An antibody Fv against a Polynucleobacter Rap1a domain protein

The starting design was an antibody Fv that sat across helices and loops of a Rap1a immunity protein domain-containing protein from Polynucleobacter. All structures and binding effects described here were predicted by computation, and none was measured.

Target: MITKSPLLLLLPLLIGTFASFNAWADLSIADYENKSKTQSTNTYLLGLSSGLNTANKALVNNKQVPLYCFPPYLKLSISDYREIIATGINEIADNPIKPNVDDILLKKLRKLYPCGYN

Starting design: VH: EVQLVQSGAEVKKPGASVKVSCKASGYTFTDYLIHWVRQAPGQGLEWIGYIFPESGYTTYRRKFQGRVTMTADTSTSTVYMELSSLRSEDTAVYYCARDRRPKGPSSGLAYWGQGTLVTVSS VL: DVQVTQSPSSLSASVGDRVTITCRSSQSLLYLSGRNLLSWYLHKPGKAPQLLIYEASKRASGVPDRFSGSGSGTDFTLTISSLQPEDFATYYCQQSLYPPHTFGQGTKVEIK

Structure prediction before any mutation:
């Protein structure tokens, strides 16, 4: 009976490993810089930018002010998002509390592309 | 040749509104931001905001939010700036100015209108 | 709001002098692709402002080569290598990275 579930003991570790997988959704500056230009950070940025744009559209559809407002002609590449993040990281170099990359990106987008009053 | 021609001088009472026009020519009107900048007597330049004429997208300096409205008429290539609830401190020369680059972040105001003096006095 | 502060507020100079004006920003003005979104303008009473320098160091069309700009990040300089009679004016820097697109307070260049 004692030896019958080594697989059951591994199942909590796999769940724990996938629970630590939340750290990828909350990507730290250190992890981002170590993994820069990898397939995983490209996929992360595509997902993050798409998710933020979708949330913006949901706010507009609910007659709320979106988080940021791209000019209609603007399209940002993955390279542009990386530069925006790099600039945001440099701006907080002296801050003792380091936010995750998604917070940095959102804060910079809100500064660069604020919504106007119509 | 790029030109921005503004409407003539205005004299207004406090509490009134003013609408200044800026007619553009010599370029593709819908491709460029038009900014508004003012200078009160004895003061420096003050940015008010901008409009992207194709969509009517605007950004205003917070102190003007709720009092300023910018609109564009693409059929006449004209931008308007309306400032309401006028005060004596709104007395200034108002300039329209076009951004130097099309379809991008603002990076310099390359072309300017001649200016419109708005005087607000009791 | 991002503040930009010019120094000096005024100066007196003679034709032929080298003039240097500084602009300091409260935040870095570095944008994408190494571009610093700072511009310099010349303004004379009764005339519209004239763009001299864009993106910190690039001379606008038709601007004489005696005008040059330099700097990056937060510290920027406009230099007039040999002052001419038509250069007596007020000079403004402007940042355009973060709305509101703030101007410096101006530097008046006067004849000595």
């Amino acid at each position: 009976m004692i030896t019958k579930s080594p697989l059951l003991l591994l199942l909590p570790l796999l769940i724990g490993t996938f629970a630590s997988f939340n750290a990828w959704a909350d990507l730290s500056i250190a992890d981002y810089e170590n993994k820069s230009k990898t397939q995983s950070t490209n996929t992360y940025l595509l997902g993050l930018s798409s998710g933020l744009n979708t949330a913006n559209k949901a706010l507009v559809n609910n007659k709320q002010v979106p988080l940021y407002c791209f000019p209609p002609y603007l399209k940002l590449s993955i390279s542009d998002y990386r530069e925006i993040i790099a600039t945001g990281i440099n701006e907080i170099a002296d801050n003792p509390i380091k936010p995750n990359v998604d917070d940095i990106l959102l804060k910079k987008l809100r500064k660069l592309y604020p919504c106007g009053y119509n | 040749e790029v030109q921005l021609v503004q409407s003539g001088a205005e004299v207004k009472k406090p509490g009134a509104s003013v609408k200044v026009s800026c007619k553009a020519s010599g370029y593709t009107f819908t491709d460029y931001l038009i900014h508004w900048v003012r200078q009160a007597p004895g003061q420096g330049l003050e940015w008010i905001g901008y409009i992207f004429p194709e969509s009517g997208y605007t950004t205003y300096r917070r102190k003007f939010q709720g009092r300023v409205t910018m609109t564009a008429d693409t059929s006449t290539s004209t931008v308007y700036m309306e400032l309401s609830s006028l005060r004596s401190e709104d007395t200034a020369v108002y300039y329209c100015a076009r951004d130097r680059r099309p379809k991008g972040p603002s990076s310099g105001l390359a072309y300017w209108g001649q200016g419109t003096l708005v005087t607000v006095s009791s | 709001d991002v503040q930009v502060t010019q120094s000096p507020s005024s100066l007196s100079a003679s034709v032929g002098d080298r003039v240097t004006i500084t602009c300091r920003s409260s935040q870095s003005l570095l944008y994408l692709s190494g571009r610093n979104l700072l511009s310099w303008y010349l303004h004379k009473p009764g005339k519209a402002p004239q763009l001299l320098i864009y993106e910190a160091s690039k001379r606008a069309s038709g601007v004489p080569d005696r005008f040059s700009g330099s700097g990056s990040g937060t510290d920027f300089t406009l230099t007039i290598s040999s002052l001419q009679p038509e250069d007596f004016a007020t000079y403004y820097c402007q940042q355009s990275l973060y709305p509101p697109h703030t101007f410096g307070q101006g530097t008046k260049v006067e004849i000595k």

Residues are numbered sequentially along each chain. In CDR-H2, heavy F52, S55 and Y57 lay against the target loop running from C69 to Y73. Light CDR-L1 reached the acidic helix residues D80 and E83 of the target, and joined CDR-L3 in covering the target stretch from K108 to P114. Each mutant was compared with the reference, meaning the best design up to that point.

What light S33R did was boost predicted binding greatly. The serine in CDR-L1 had offered only a backbone hydrogen bond to target E83. Arginine kept that bond and added a salt bridge with target D80, so a long, positive side chain appeared to suit this acidic patch. The mutant became the reference.

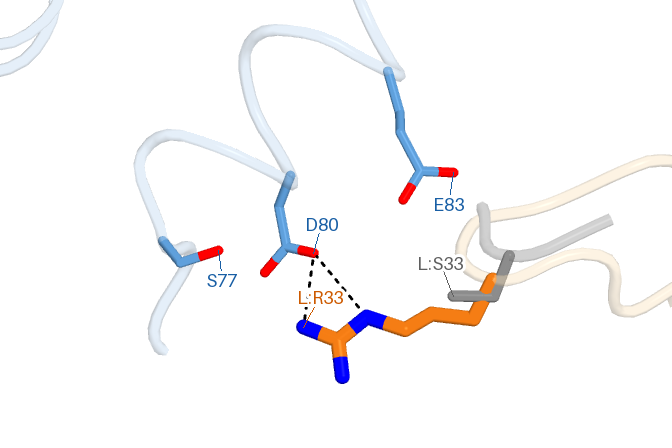
Light S33R beside target S77, D80 and E83, with the old side chain gray, the new one orange and target residues blue. In every panel, a dashed line is a polar contact in that particular model; the text follows the consensus of the predictions, so the two can differ.

Introducing light R33I sharply decreased the predicted affinity. Isoleucine, being uncharged, gave up the salt bridge with target D80 and instead lay against target A86 and T87, with a backbone hydrogen bond to the latter. The binder shifted, and heavy Y57 lost its hydrogen bond to the backbone of target C69. The reference kept its arginine.

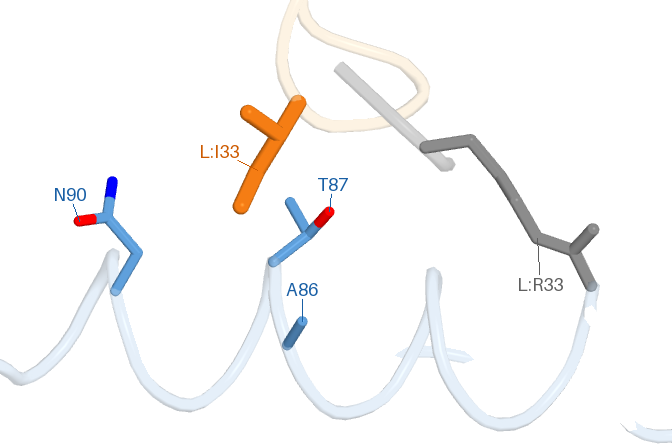
Light R33I near target A86, T87 and N90, with the old binder laid onto the new pose.

The computed binding verdict on light P99L was that it worsened. Proline in CDR-L3 had rested against target P114 and N118, whereas leucine met target Y117. Heavy Y60 and Q65 lost their own contacts with Y117, which suggested that the swap disturbed how the target's tail lay between the chains. It was not kept.

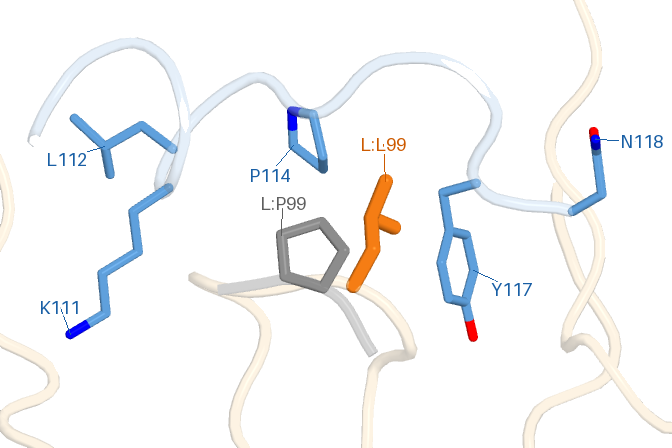
Light P99L with target K111, L112, P114, Y117 and N118.

In terms of predicted binding, light L97V was an improvement over the reference. Leucine had packed against target L112, which the shorter valine only grazed, while light L32 gained a contact with target I84. The smaller residue may have let neighboring CDR-L1 settle against the helix, although the contacts did not establish this. Valine was carried forward.

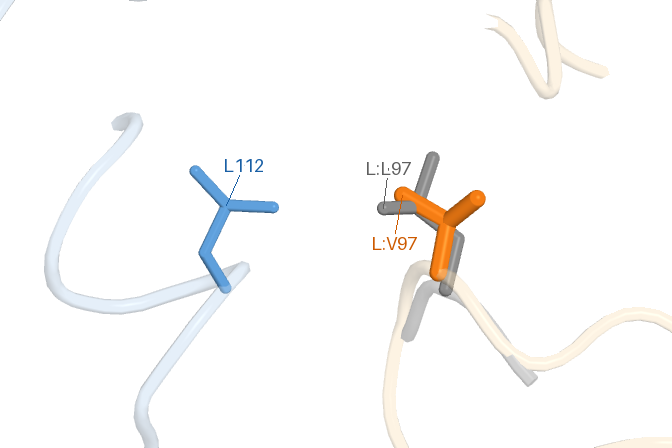
Light L97V beside target L112.

What heavy L33Y did was strengthen modelled binding. The leucine in CDR-H1 had scarcely reached target Y73, but tyrosine both packed against it and formed a hydrogen bond with it, as a ring tipped with a hydroxyl can. Farther off, heavy R62 gained a bond from its backbone to that of target N118. Either change could have contributed, and this mutant became the reference.

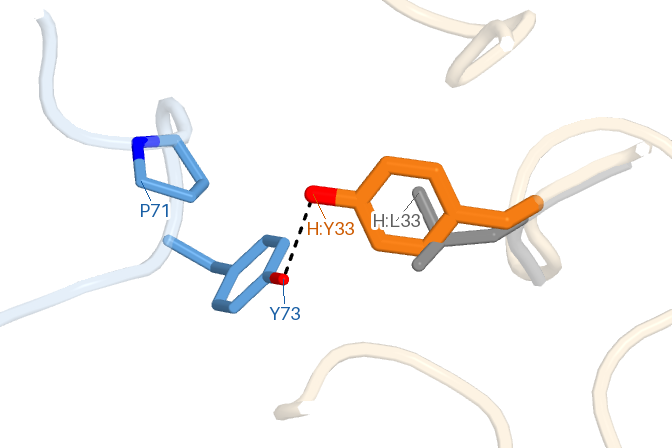
Heavy L33Y with target P71 and Y73.

Introducing light P100L greatly decreased the expected affinity. This CDR-L3 proline had only brushed target N118, and the mutant could not be placed reliably on the target, so there were no new contacts to interpret. Proline restricts the backbone and may have mattered chiefly for the shape of the loop. It was retained.

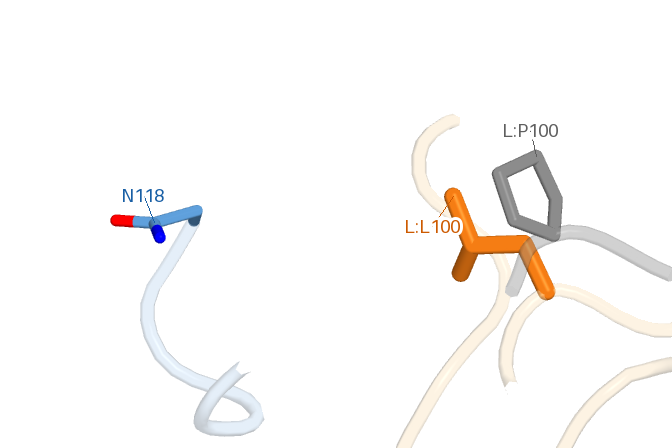
Light P100L beside target N118.

For heavy G104Y, the verdict was that predicted binding held steady. The glycine in CDR-H3 had made a backbone hydrogen bond to target Y73, while tyrosine found no lasting contact. Heavy Y33 also let go of Y73, but heavy E54 took up both packing and hydrogen bonding there, perhaps in compensation. The reference stood.

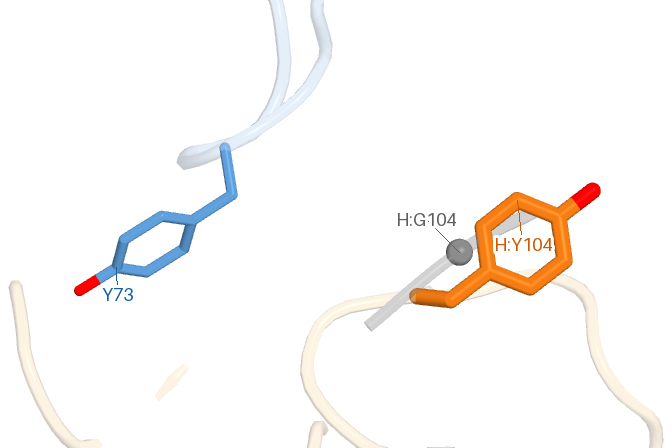
Heavy G104Y beside target Y73.

In terms of modelled binding, heavy K103D was a long step backward. Lysine and aspartate both lay against target Y73, although in the mutant that ring lost heavy Y33 and F52 as partners and gained heavy D31. A short, negative side chain probably served this site less well than a long, positive one, which can lie favorably across an aromatic face. Lysine stayed.

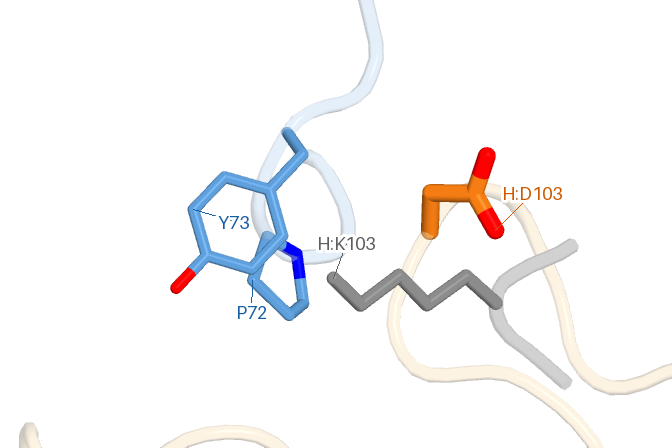
Heavy K103D with target P72 and Y73.

What light P99A did was reduce predicted binding severely. In the current reference, the proline packed against target P114 and made a backbone hydrogen bond to target N118. Alanine kept neither interaction and merely leaned on N118. A methyl group seemed a poor substitute for the ring, and the swap was dropped.

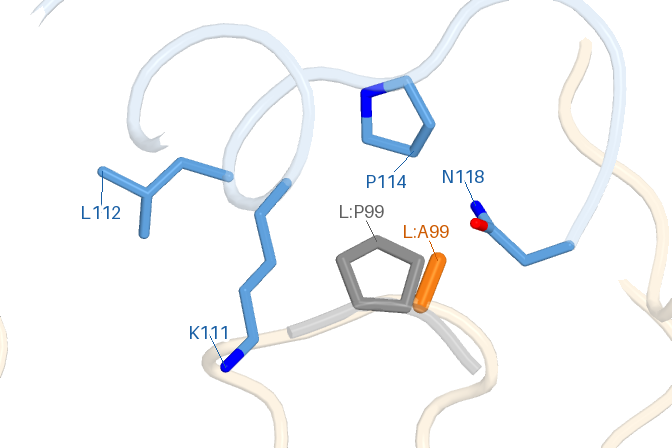
Light P99A with target K111, L112, P114 and N118.

Introducing light P99M also lowered the computed affinity by a wide margin. Methionine preserved the contact with target P114, but the backbone bond to target N118 disappeared, as did the bond from heavy Y57 to target C69. Nonpolar contact with P114 was apparently insufficient by itself, and proline remained.

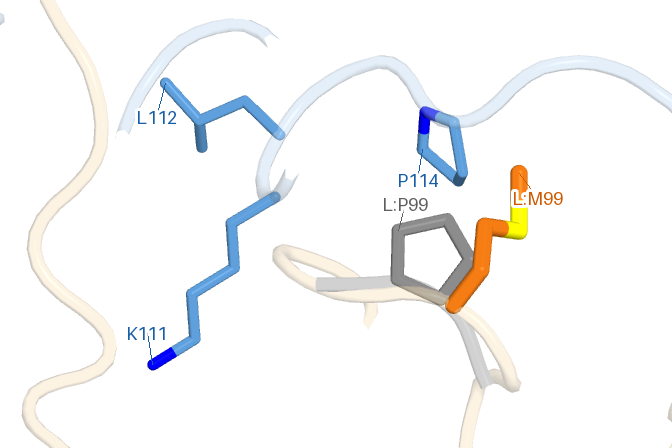
Light P99M with target K111, L112 and P114.

The verdict on heavy K103R was little change in predicted binding. Arginine rested against target Y73 as lysine had, and no other contacts changed. Set beside the aspartate mutant, this suggested that length, positive charge or both mattered more than the exact end group. The reference kept lysine.

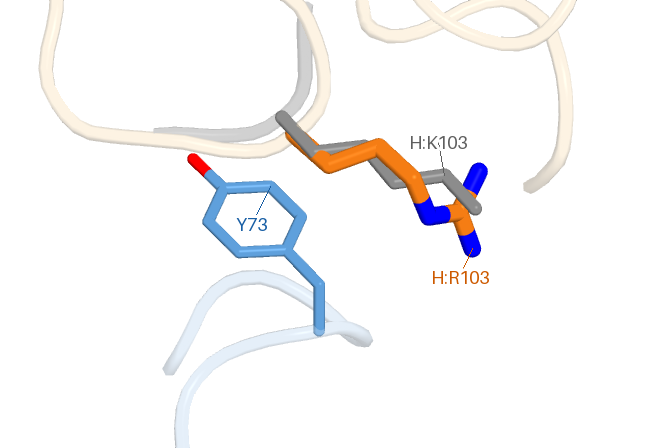
Heavy K103R beside target Y73.

In terms of expected binding, heavy Y57N was a step backward from the reference. The tyrosine had stretched along target C69, F70, P71 and P72 and hydrogen bonded to the C69 backbone. Asparagine held no stable contact, presumably because it lacked the reach and broad surface needed to cover this nonpolar loop. Tyrosine was retained.

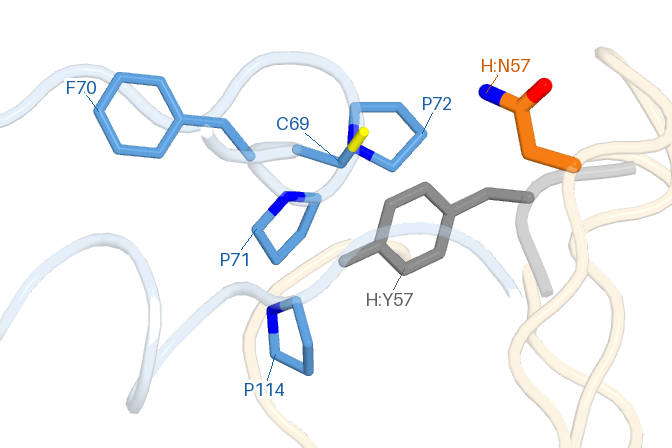
Heavy Y57N with target C69, F70, P71, P72 and P114.

What light R33K did, essentially, was leave predicted binding as it was. Lysine reproduced both the salt bridge with target D80 and the backbone hydrogen bond to target E83. Since serine and isoleucine had fared much worse than arginine, positive charge was the likely requirement here. Arginine stayed in the reference.

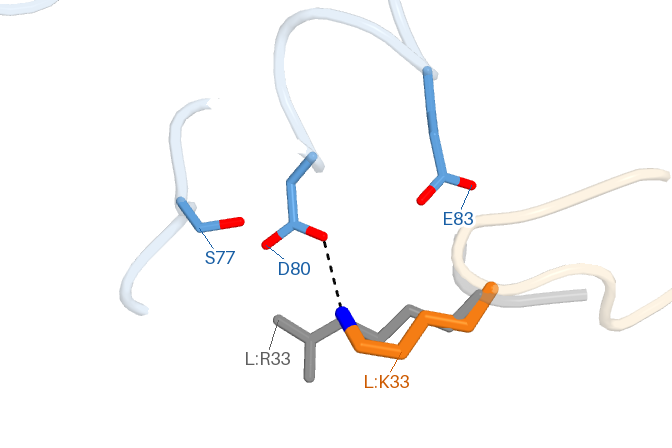
Light R33K with target S77, D80 and E83.

Introducing light P99N steeply decreased the modelled affinity, and the swap was discarded. Like methionine, asparagine still touched target P114 but lost the backbone bond to target N118. Small, bulky and polar replacements had now all fallen short, which pointed to proline's constrained backbone as the useful feature.

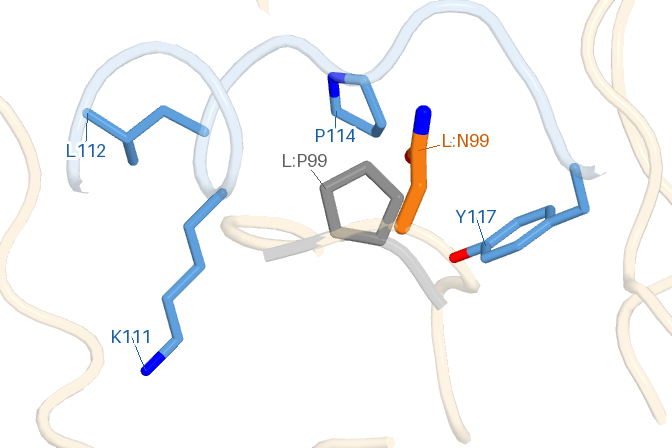
Light P99N with target K111, L112, P114 and Y117.

For heavy G104D, the computed verdict was steady binding. Aspartate lost glycine's backbone bond to target Y73 and made no persistent contact, while heavy E54 again replaced heavy Y33 at that ring. The position seemed tolerant, accepting an acid that had been costly one residue earlier. Glycine was left in place.

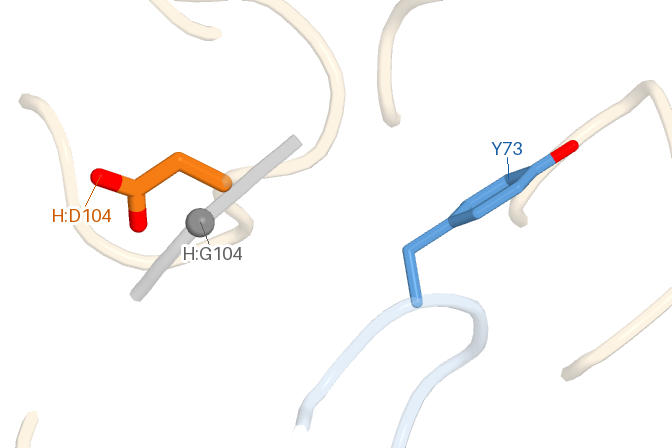
Heavy G104D beside target Y73.

In terms of predicted binding, heavy P105L was neither a gain nor a loss. This CDR-H3 proline had made only glancing contact with target Y73, whereas leucine packed against target P71. Heavy E54 took over from heavy Y33 at Y73, and heavy Y57 lost its packing on target C69. These changes may have cancelled out, and the reference was unchanged.

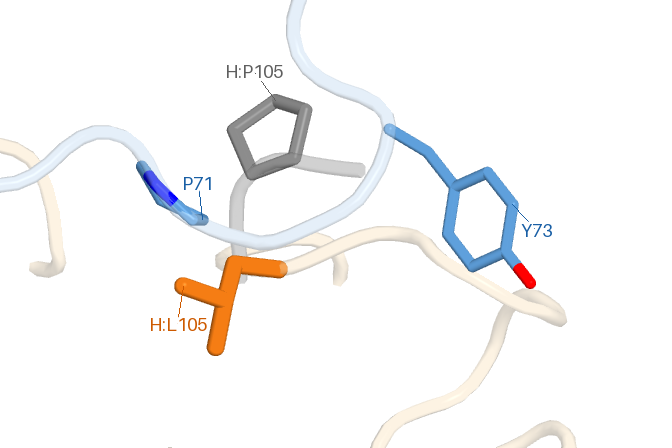
Heavy P105L with target P71 and Y73.

The best design overall combined light S33R, light L97V and heavy L33Y. It was predicted to bind far better than the starting design, and its interface was modelled with confidence.

Final design: VH: EVQLVQSGAEVKKPGASVKVSCKASGYTFTDYYIHWVRQAPGQGLEWIGYIFPESGYTTYRRKFQGRVTMTADTSTSTVYMELSSLRSEDTAVYYCARDRRPKGPSSGLAYWGQGTLVTVSS VL: DVQVTQSPSSLSASVGDRVTITCRSSQSLLYLRGRNLLSWYLHKPGKAPQLLIYEASKRASGVPDRFSGSGSGTDFTLTISSLQPEDFATYYCQQSVYPPHTFGQGTKVEIK

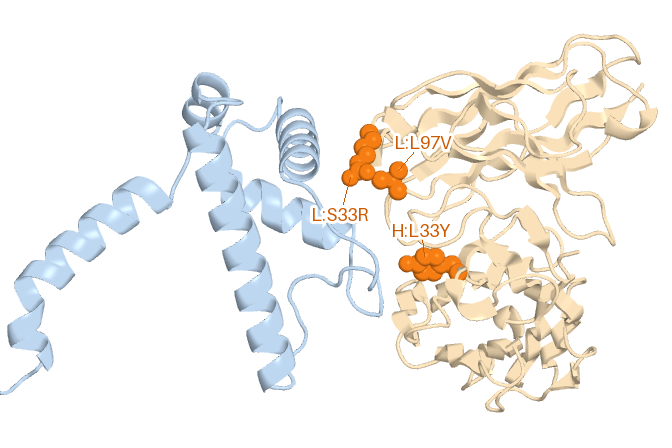
The final complex, with the target pale blue, the binder pale orange and the side chains that differ from the start as orange spheres.

On the light chain, the predictions favored arginine or lysine at position 33 to pair with target D80, valine over leucine at 97, and proline at both 99 and 100. Light Y31, L32 and Y98 also lined the target's helices, though they were never varied.

On the heavy chain, they favored tyrosine at 57 along target C69 to P72, with tyrosine at 33 and a long, positive side chain at 103 against target Y73. The heavy Y33 contact appeared replaceable, since some mutants lost it at no predicted cost when heavy E54 stepped in. Heavy framework residues between Y60 and V68, also unvaried, held the target's tail, while heavy 104 and 105 tolerated the swaps tried without benefit. The changes to avoid, by these predictions, were an uncharged residue at light 33, an acid at heavy 103, a small polar residue at heavy 57, and the loss of either light CDR-L3 proline.